Scientist: The target is a DUF4136 domain-containing protein from an unclassified Microbulbifer.

Target sequence: MGGYIVPGESIDRNLVYMVEKSAIDERGLDEIISRQLKKKGLKVYTESTDTSKDYDVKIVYGGQWQWDVTWYLLNVDIRFYEKESSLLLASAYSQRTSLVRKKPSEIVNEAISALFTLNNKEER

Starting minibinder: MSVLEFFKEFEEGAPKYPKENDEEKFKKTKKAAERFLSAYEKVKNKGEGKEEFIAILEKYKEIFENNDDPQYEKFVEEIEELLKELRN

Folding the sequences together gives this model.
């Protein structure tokens, strides 16, 4: 897992975030990402449920799923863009590193926690 | 739905499977369901193969535990009840 914050930027908790709905996501990865970001103190909407909300930062995500009796998440990537400029602010990723399955929410949390560890250090 | 009903759906070919290049994965899932149900019936009807069925149950307990969907929590509970009965 890992995170990156563009030099001079931060994940500002006073801003409003919108998770863009991926056309190929059939398993609610946007909602999982939203829930984990809310746990970090962000105001987050998803396009799936909040189509009319104004926002400052767009979140674009991807992930690969695999089927074997159940669906399980192999990896996730999350990118934060400033709405007006489309400039990248930050990114995070995580991927499965063993044969043991992890909950999709756990994989997403690994990526987000790595990113927020960097963000907290910059704020202090 | 129960964990037995879940596997019966795969054995019967009823569940919708993801499109494209999934035929091999579907066959693998159906085969896994057949193995589960066969092991269950062997224990239930003949009292044989408890060790094999326990191993199968432990495998699927781990698979279902590592999922966010609430329906799988019920499957884990059902498997735990079965394991408790088989180990006594």
């Amino acid at each position: 897992m890992g995170g990156y914050i563009v030099p001079g930027e931060s994940i500002d908790r006073n801003l409003v975030y919108m998770v863009e709905k991926s056309a190929i996501d059939e398993r609610g990865l946007d909602e999982i990402i939203s829930r984990q970001l809310k746990k970090k103190g962000l105001k987050v909407y998803t396009e799936s449920t909040d189509t009319s909300k104004d926002y400052d930062v767009k979140i674009v995500y991807g992930g690969q799923w695999q089927w074997d009796v159940t669906w399980y998440l192999l990896n996730v990537d999350i990118r934060f863009y400033e709405k007006e400029s489309s400039l990248l602010l930050a990114s995070a990723y995580s991927q499965r590193t063993s044969l043991v399955r992890k909950k999709p929410s756990e994989i997403v949390n690994e990526a987000i926690s790595a990113l927020f560890t960097l963000n907290n250090k910059e704020e202090r | 739905m129960s964990v037995l009903e879940f596997f019966k759906e795969f054995e019967e070919g009823a569940p919708k499977y993801p499109k494209e290049n999934d035929e091999e994965k579907f066959k693998k899932t159906k085969k896994a369901a057949e193995r589960f149900l066969s092991a269950y019936e062997k224990v239930k009807n003949k009292g044989e193969g408890k060790e094999e069925f326990i191993a199968i149950l432990e495998k699927y307990k781990e698979i279902f535990e590592n999922n966010d969907d609430p329906q799988y929590e019920k499957f884990v509970e059902e498997i735990e009840e079965l394991l408790k009965e088989l180990r006594n």

All structures and binding effects here come from computation, not measurement.

The first trial is I63Y, in the binder's third helix. What do you expect it to do to binding, if anything?

Colleague: Probably strengthen it greatly. Isoleucine only rests against target R101. Tyrosine keeps that contact and also reaches target D68, packing against it and forming a hydrogen bond. A ring with a polar tip seems well suited to these two charged residues. This variant becomes the parent sequence.

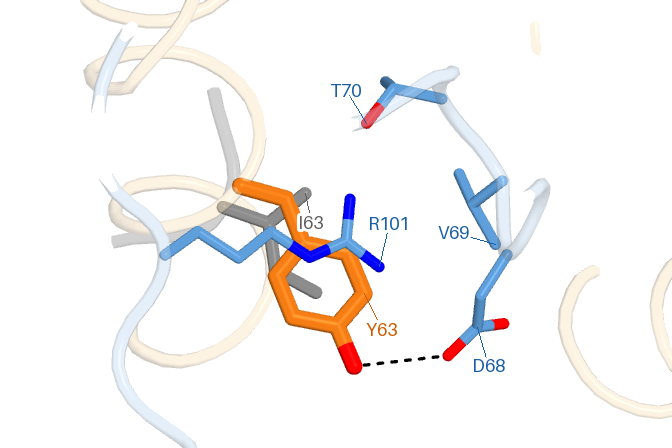
I63Y, with the old side chain gray, the new one orange, and target D68, V69, T70 and R101 blue. Here and below, any dashes link polar atoms that lie close in one sampled model; the text counts only contacts that most of the models share.

Scientist: Does F10L in helix 1, together with F64W in helix 3, raise, lower or preserve binding?

Colleague: It lowers predicted binding sharply. Position 10 still meets target W67, and position 64 still meets target T70, so the contacts don't explain the drop. Altered side-chain size may spoil the fit at either site.

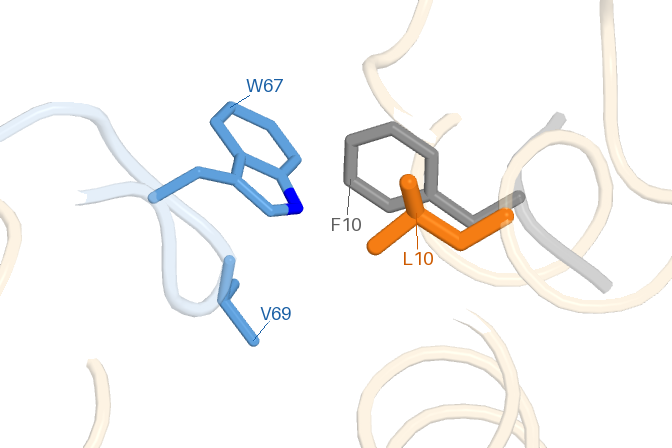
F10L beside target W67 and V69.

Scientist: How would you sort Y63K: stronger binder, weaker binder or no change?

Colleague: A much weaker binder, as modelled. Lysine replaces the hydrogen bond to target D68 with a salt bridge, but brings its positive charge close to target R101. That repulsion and the missing ring may outweigh the gain. The binder's own D68 also stops packing against target S105.

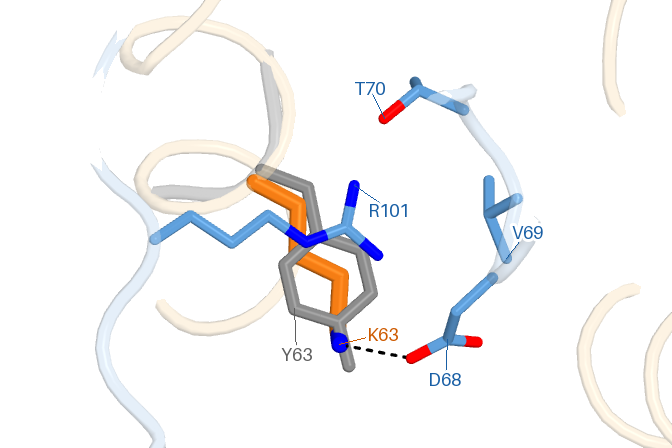
Y63K among target D68, V69, T70 and R101.

Scientist: Relative to the parent sequence, is D68Y, in the binder loop after helix 3, tighter or looser?

Colleague: Far looser in the prediction. The aspartate hydrogen-bonds to both the backbone and side chain of S105, in a target helix. The variant cannot be placed reliably, but a bulky ring is plausibly a poor substitute for that compact carboxylate.

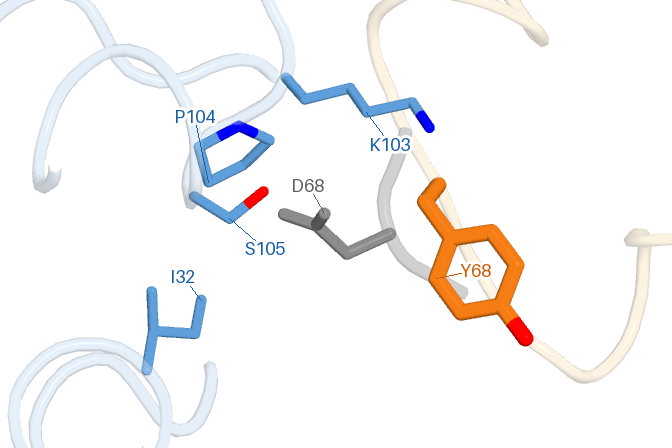
D68Y overlaid on the parent's pose, with target I32, K103, P104 and S105.

Scientist: What would you expect from F10M combined with Y63Q?

Colleague: Probably much weaker binding. Methionine contacts target V69, where phenylalanine lay against target W67. Glutamine hydrogen-bonds to target R101 but gives up target D68. Binder D68 also shifts its packing from target S105 to K103. Losing either ring could be responsible.

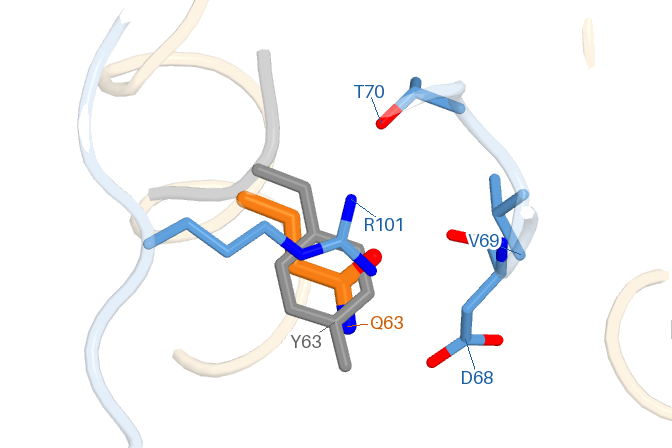
Y63Q near target D68, V69, T70 and R101.

Scientist: Take P18A, in the binder's first loop, with E62K in helix 3. Is binding raised, lowered or preserved?

Colleague: Lowered, by the computation. Proline sits against target W67, whereas alanine finds no lasting contact, and neighbouring binder Y17 loses that tryptophan too. The glutamate only grazes target V100 and R101, and lysine engages neither. Poorer cover for the tryptophan or positive charge near the arginine could each contribute.

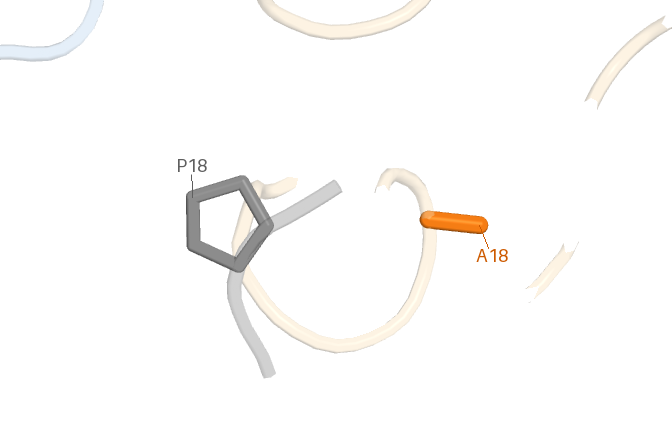
P18A, with the old binder overlaid on the new pose and no target residue near enough to draw.

Scientist: Where does Y60H, in helix 3, belong: stronger, weaker or unchanged?

Colleague: It is predicted to be far weaker. Tyrosine lies against V69 in a target loop, and with histidine no dependable binding arrangement emerges. A smaller, more polar ring is likely a poorer partner for the hydrophobic valine.

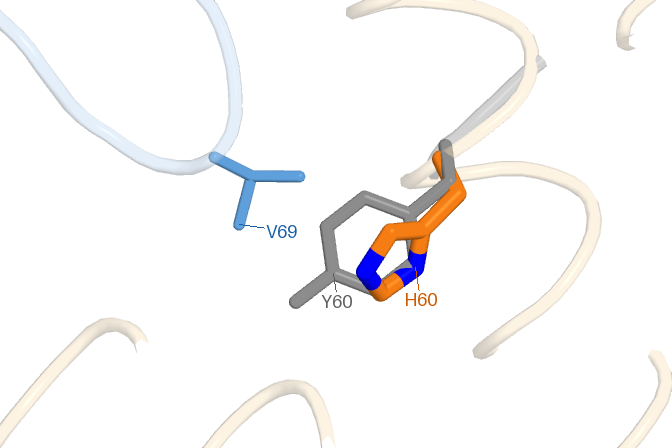
Y60H superimposed on the parent's pose beside target V69.

Scientist: Is a binder carrying F64H and D68W tighter or looser than the parent sequence?

Colleague: Much looser as computed, and its position on the target is uncertain. The mutations replace the phenylalanine against target T70 and the aspartate bonded to target S105. Making a packing residue polar and a hydrogen-bonding residue bulky could both hurt.

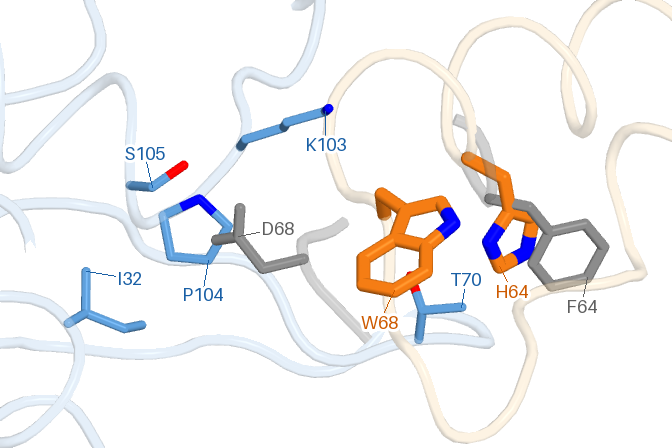
D68W and F64H overlaid on the parent's pose, with target T70, K103, P104 and S105.

Scientist: What should K28Y, in helix 2, do to binding strength?

Colleague: Probably nothing much. Lysine and tyrosine both just brush target D68, which suggests this position is too peripheral for the ring to help. The parent sequence still carries only I63Y.

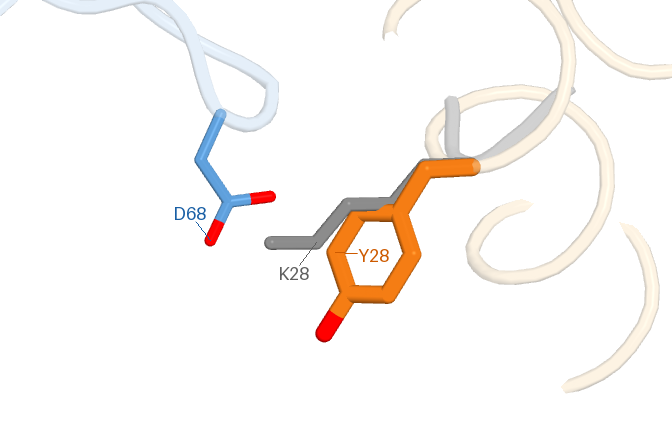
K28Y near target D68.

Scientist: Does Y72W, in helix 4, raise, lower or preserve binding?

Colleague: It lowers modelled binding. Both rings rest on target T70, so the contacts offer no clear reason. The larger indole may simply fit less comfortably.

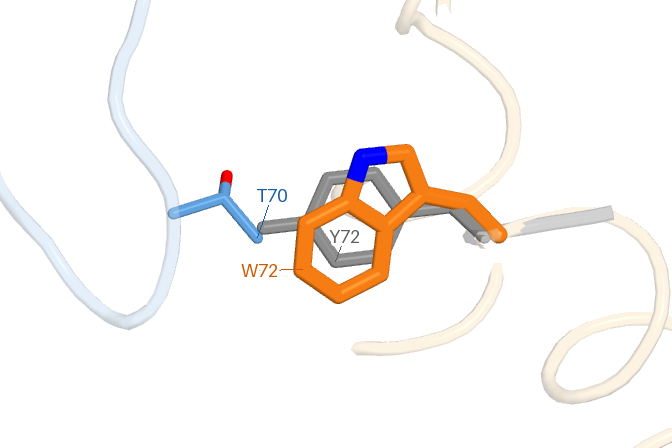
Y72W beside target T70.

Scientist: Sort Y63Q on its own: stronger, weaker or no change?

Colleague: Weaker, in the prediction. Glutamine keeps the packing against target R101 and adds a hydrogen bond to it, but this apparently doesn't repay the loss of target D68. The drop is milder than with F10M alongside, suggesting that F10M has its own cost in that pair.

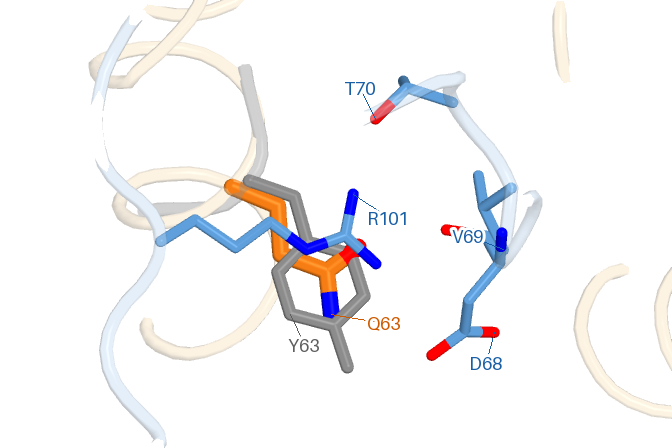
Y63Q with target D68, V69, T70 and R101.

Scientist: With K25E in helix 2 and N66P in the loop after helix 3, is the binder tighter or looser?

Colleague: Looser, as modelled. Lysine packs against target W67, while glutamate only skims target Q66 and W67. Proline touches target R101, K102 and K103 but cannot reproduce asparagine's hydrogen bond to the R101 backbone. Binder D68 also loses its packing against target S105, perhaps because proline reshapes the loop. Neither mutation can be singled out.

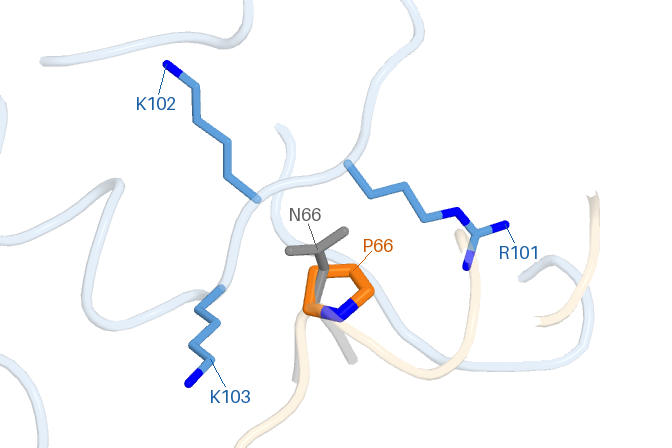
N66P alongside target R101, K102 and K103.

Scientist: What effect do you expect from D68E in the binder?

Colleague: It probably weakens binding. Glutamate retains the hydrogen bonds to target S105 and packs against target K103, P104 and S105, so the contacts don't account for the result. Together with the tyrosine substitution, it suggests that this site prefers aspartate's short reach.

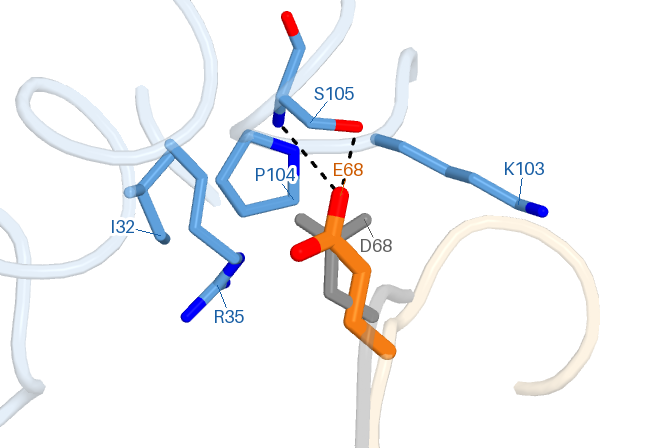
D68E with target I32, R35, K103, P104 and S105.

Scientist: Does F6I in helix 1, paired with Y60W, raise, lower or preserve binding?

Colleague: It lowers computed binding greatly, leaving no trustworthy model of the complex. Both original rings press against target V69. A branched isoleucine and a larger tryptophan may distort the pocket around that valine, though their separate effects are unknown.

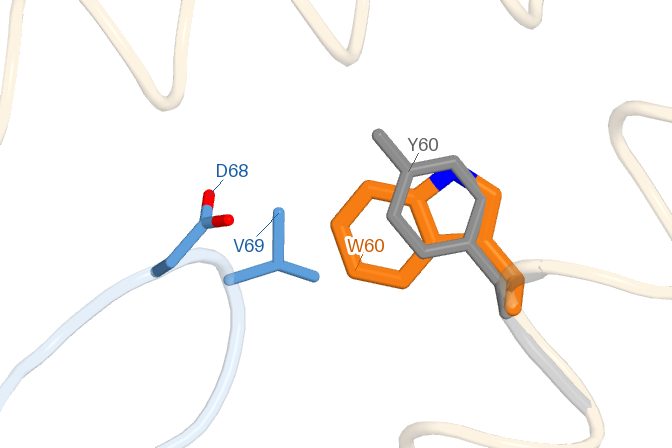
Y60W placed on the parent's pose near target D68 and V69.

Scientist: Is E62A with Y63L a stronger binder, a weaker one or no different?

Colleague: It is expected to be far weaker, and it has no reliable placement. The glutamate is only marginally in contact, while the tyrosine engages target D68 and R101. Leucine cannot supply the hydrogen bond, so position 63 is the likelier cause, although this trial doesn't isolate it.

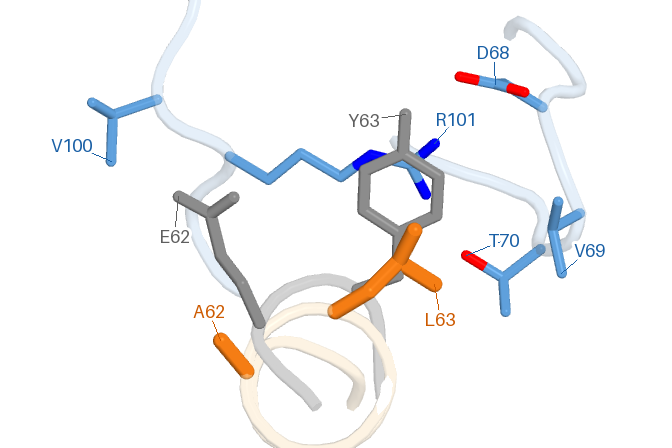
Y63L and E62A with target D68, V69, T70, V100 and R101.

Scientist: Compared with the parent sequence, is F7L in helix 1 plus E20D in the first loop tighter or looser?

Colleague: Much looser by prediction, with no well-defined docking. Binder F7 is another ring against target V69, whereas binder E20 has no consistent target partner. That points tentatively to the lost ring, but an effect on the loop remains possible.

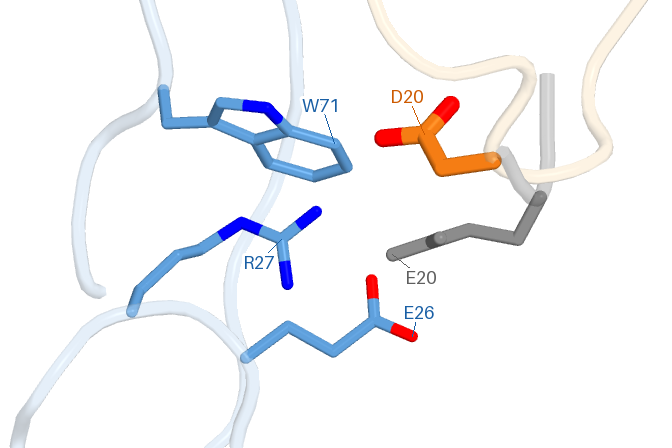
E20D overlaid on the parent's pose, with target E26, R27 and W71.

Scientist: What would K25L and E62H together do to binding, if anything?

Colleague: Probably strengthen it. Where glutamate hardly reaches target V100 and R101, histidine settles against both and hydrogen-bonds to the R101 backbone, while binder N66 loses its own bond to that backbone. Leucine touches target W67 more lightly than lysine does. The contacts make histidine a plausible contributor, but the gain belongs to the pair. Both mutations join I63Y in the parent sequence.

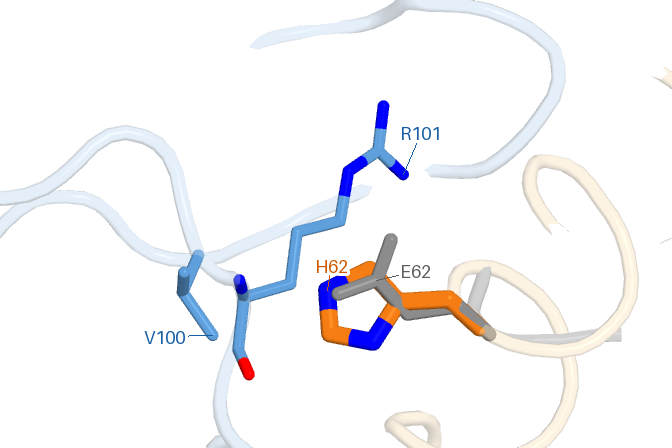
E62H beside target V100 and R101.

Scientist: On that background, does the reversion Y63I raise, lower or preserve binding?

Colleague: It lowers predicted binding steeply. Isoleucine keeps target R101 but loses target D68. Binder F64 gains contact with target V69, while binder N67 loses its hydrogen bond to the backbone of target W71. Tyrosine's ability to span the aspartate and arginine again appears important.

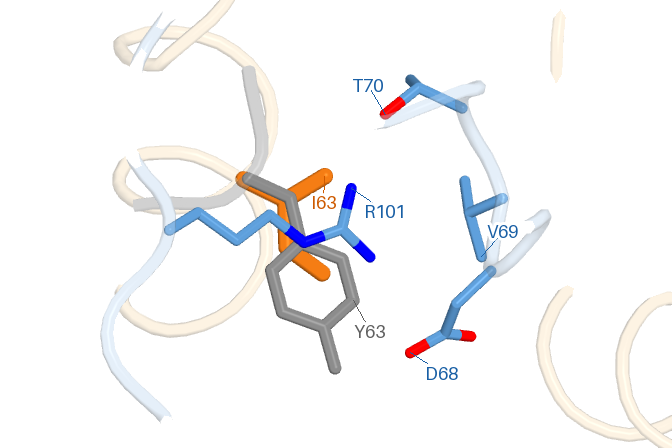
Y63I among target D68, V69, T70 and R101.

Scientist: How would you class P18K with F64N: stronger, weaker or unchanged?

Colleague: Far weaker in the model, with no convincing bound arrangement. In the parent sequence, the proline nestles against target W67 and W71, and the phenylalanine against target T70. Polar replacements probably provide poorer packing surfaces, but either mutation could dominate.

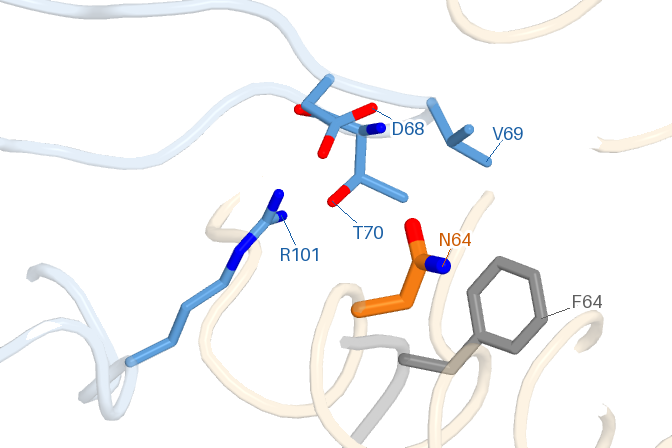
F64N superimposed on the parent's pose, with target D68, V69, T70 and R101.

Scientist: Which design comes out best overall?

Colleague: The one carrying K25L, E62H and I63Y, which is predicted to bind far better than the starting design.

Final sequence: MSVLEFFKEFEEGAPKYPKENDEELFKKTKKAAERFLSAYEKVKNKGEGKEEFIAILEKYKHYFENNDDPQYEKFVEEIEELLKELRN

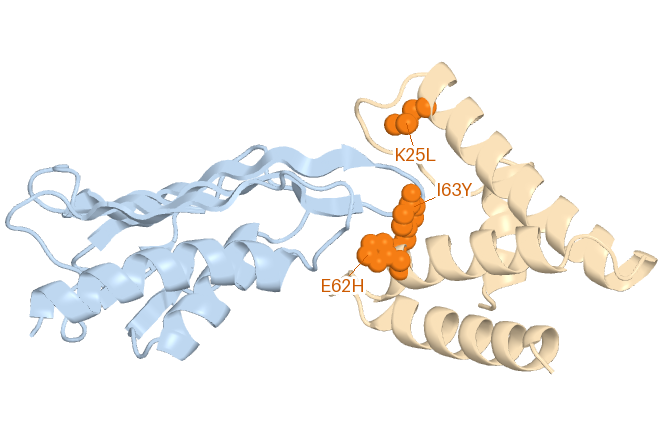
The whole final complex, with the target pale blue, the binder pale orange, and the K25L, E62H and I63Y side chains as orange spheres.

Scientist: What does this target want from a binder?

Colleague: The predictions favor a largely aromatic surface around the target stretch from W67 to W71. Binder F6, F7 and Y60 surround target V69, while binder F64 and Y72 meet target T70. Binder F10, P18 and T29 cover target W67, with the threonine adding a hydrogen bond and the proline also reaching target W71.

They also favor well-placed polar groups beside that surface. The clearest is tyrosine at binder position 63, which hydrogen-bonds to target D68 while lying against target R101. Binder position 68 does best as a short aspartate bonded to target S105. Binder H62, favored in combination with L25, engages target V100 and R101. In the adjoining binder loop, N66 rests against target R101 and K102, and N67 bonds to the backbone of target W71.

The substitutions to avoid, by these predictions, are lysine, glutamine or isoleucine at binder position 63, longer or bulkier residues at 68, histidine at 60 and tryptophan at 72. Replacing the interface phenylalanines or binder P18 also looks risky, though that evidence comes only from paired mutations. An added salt bridge or hydrogen bond does not ensure better predicted binding, as the side chain apparently must also suit the size and neighbouring charges of its site.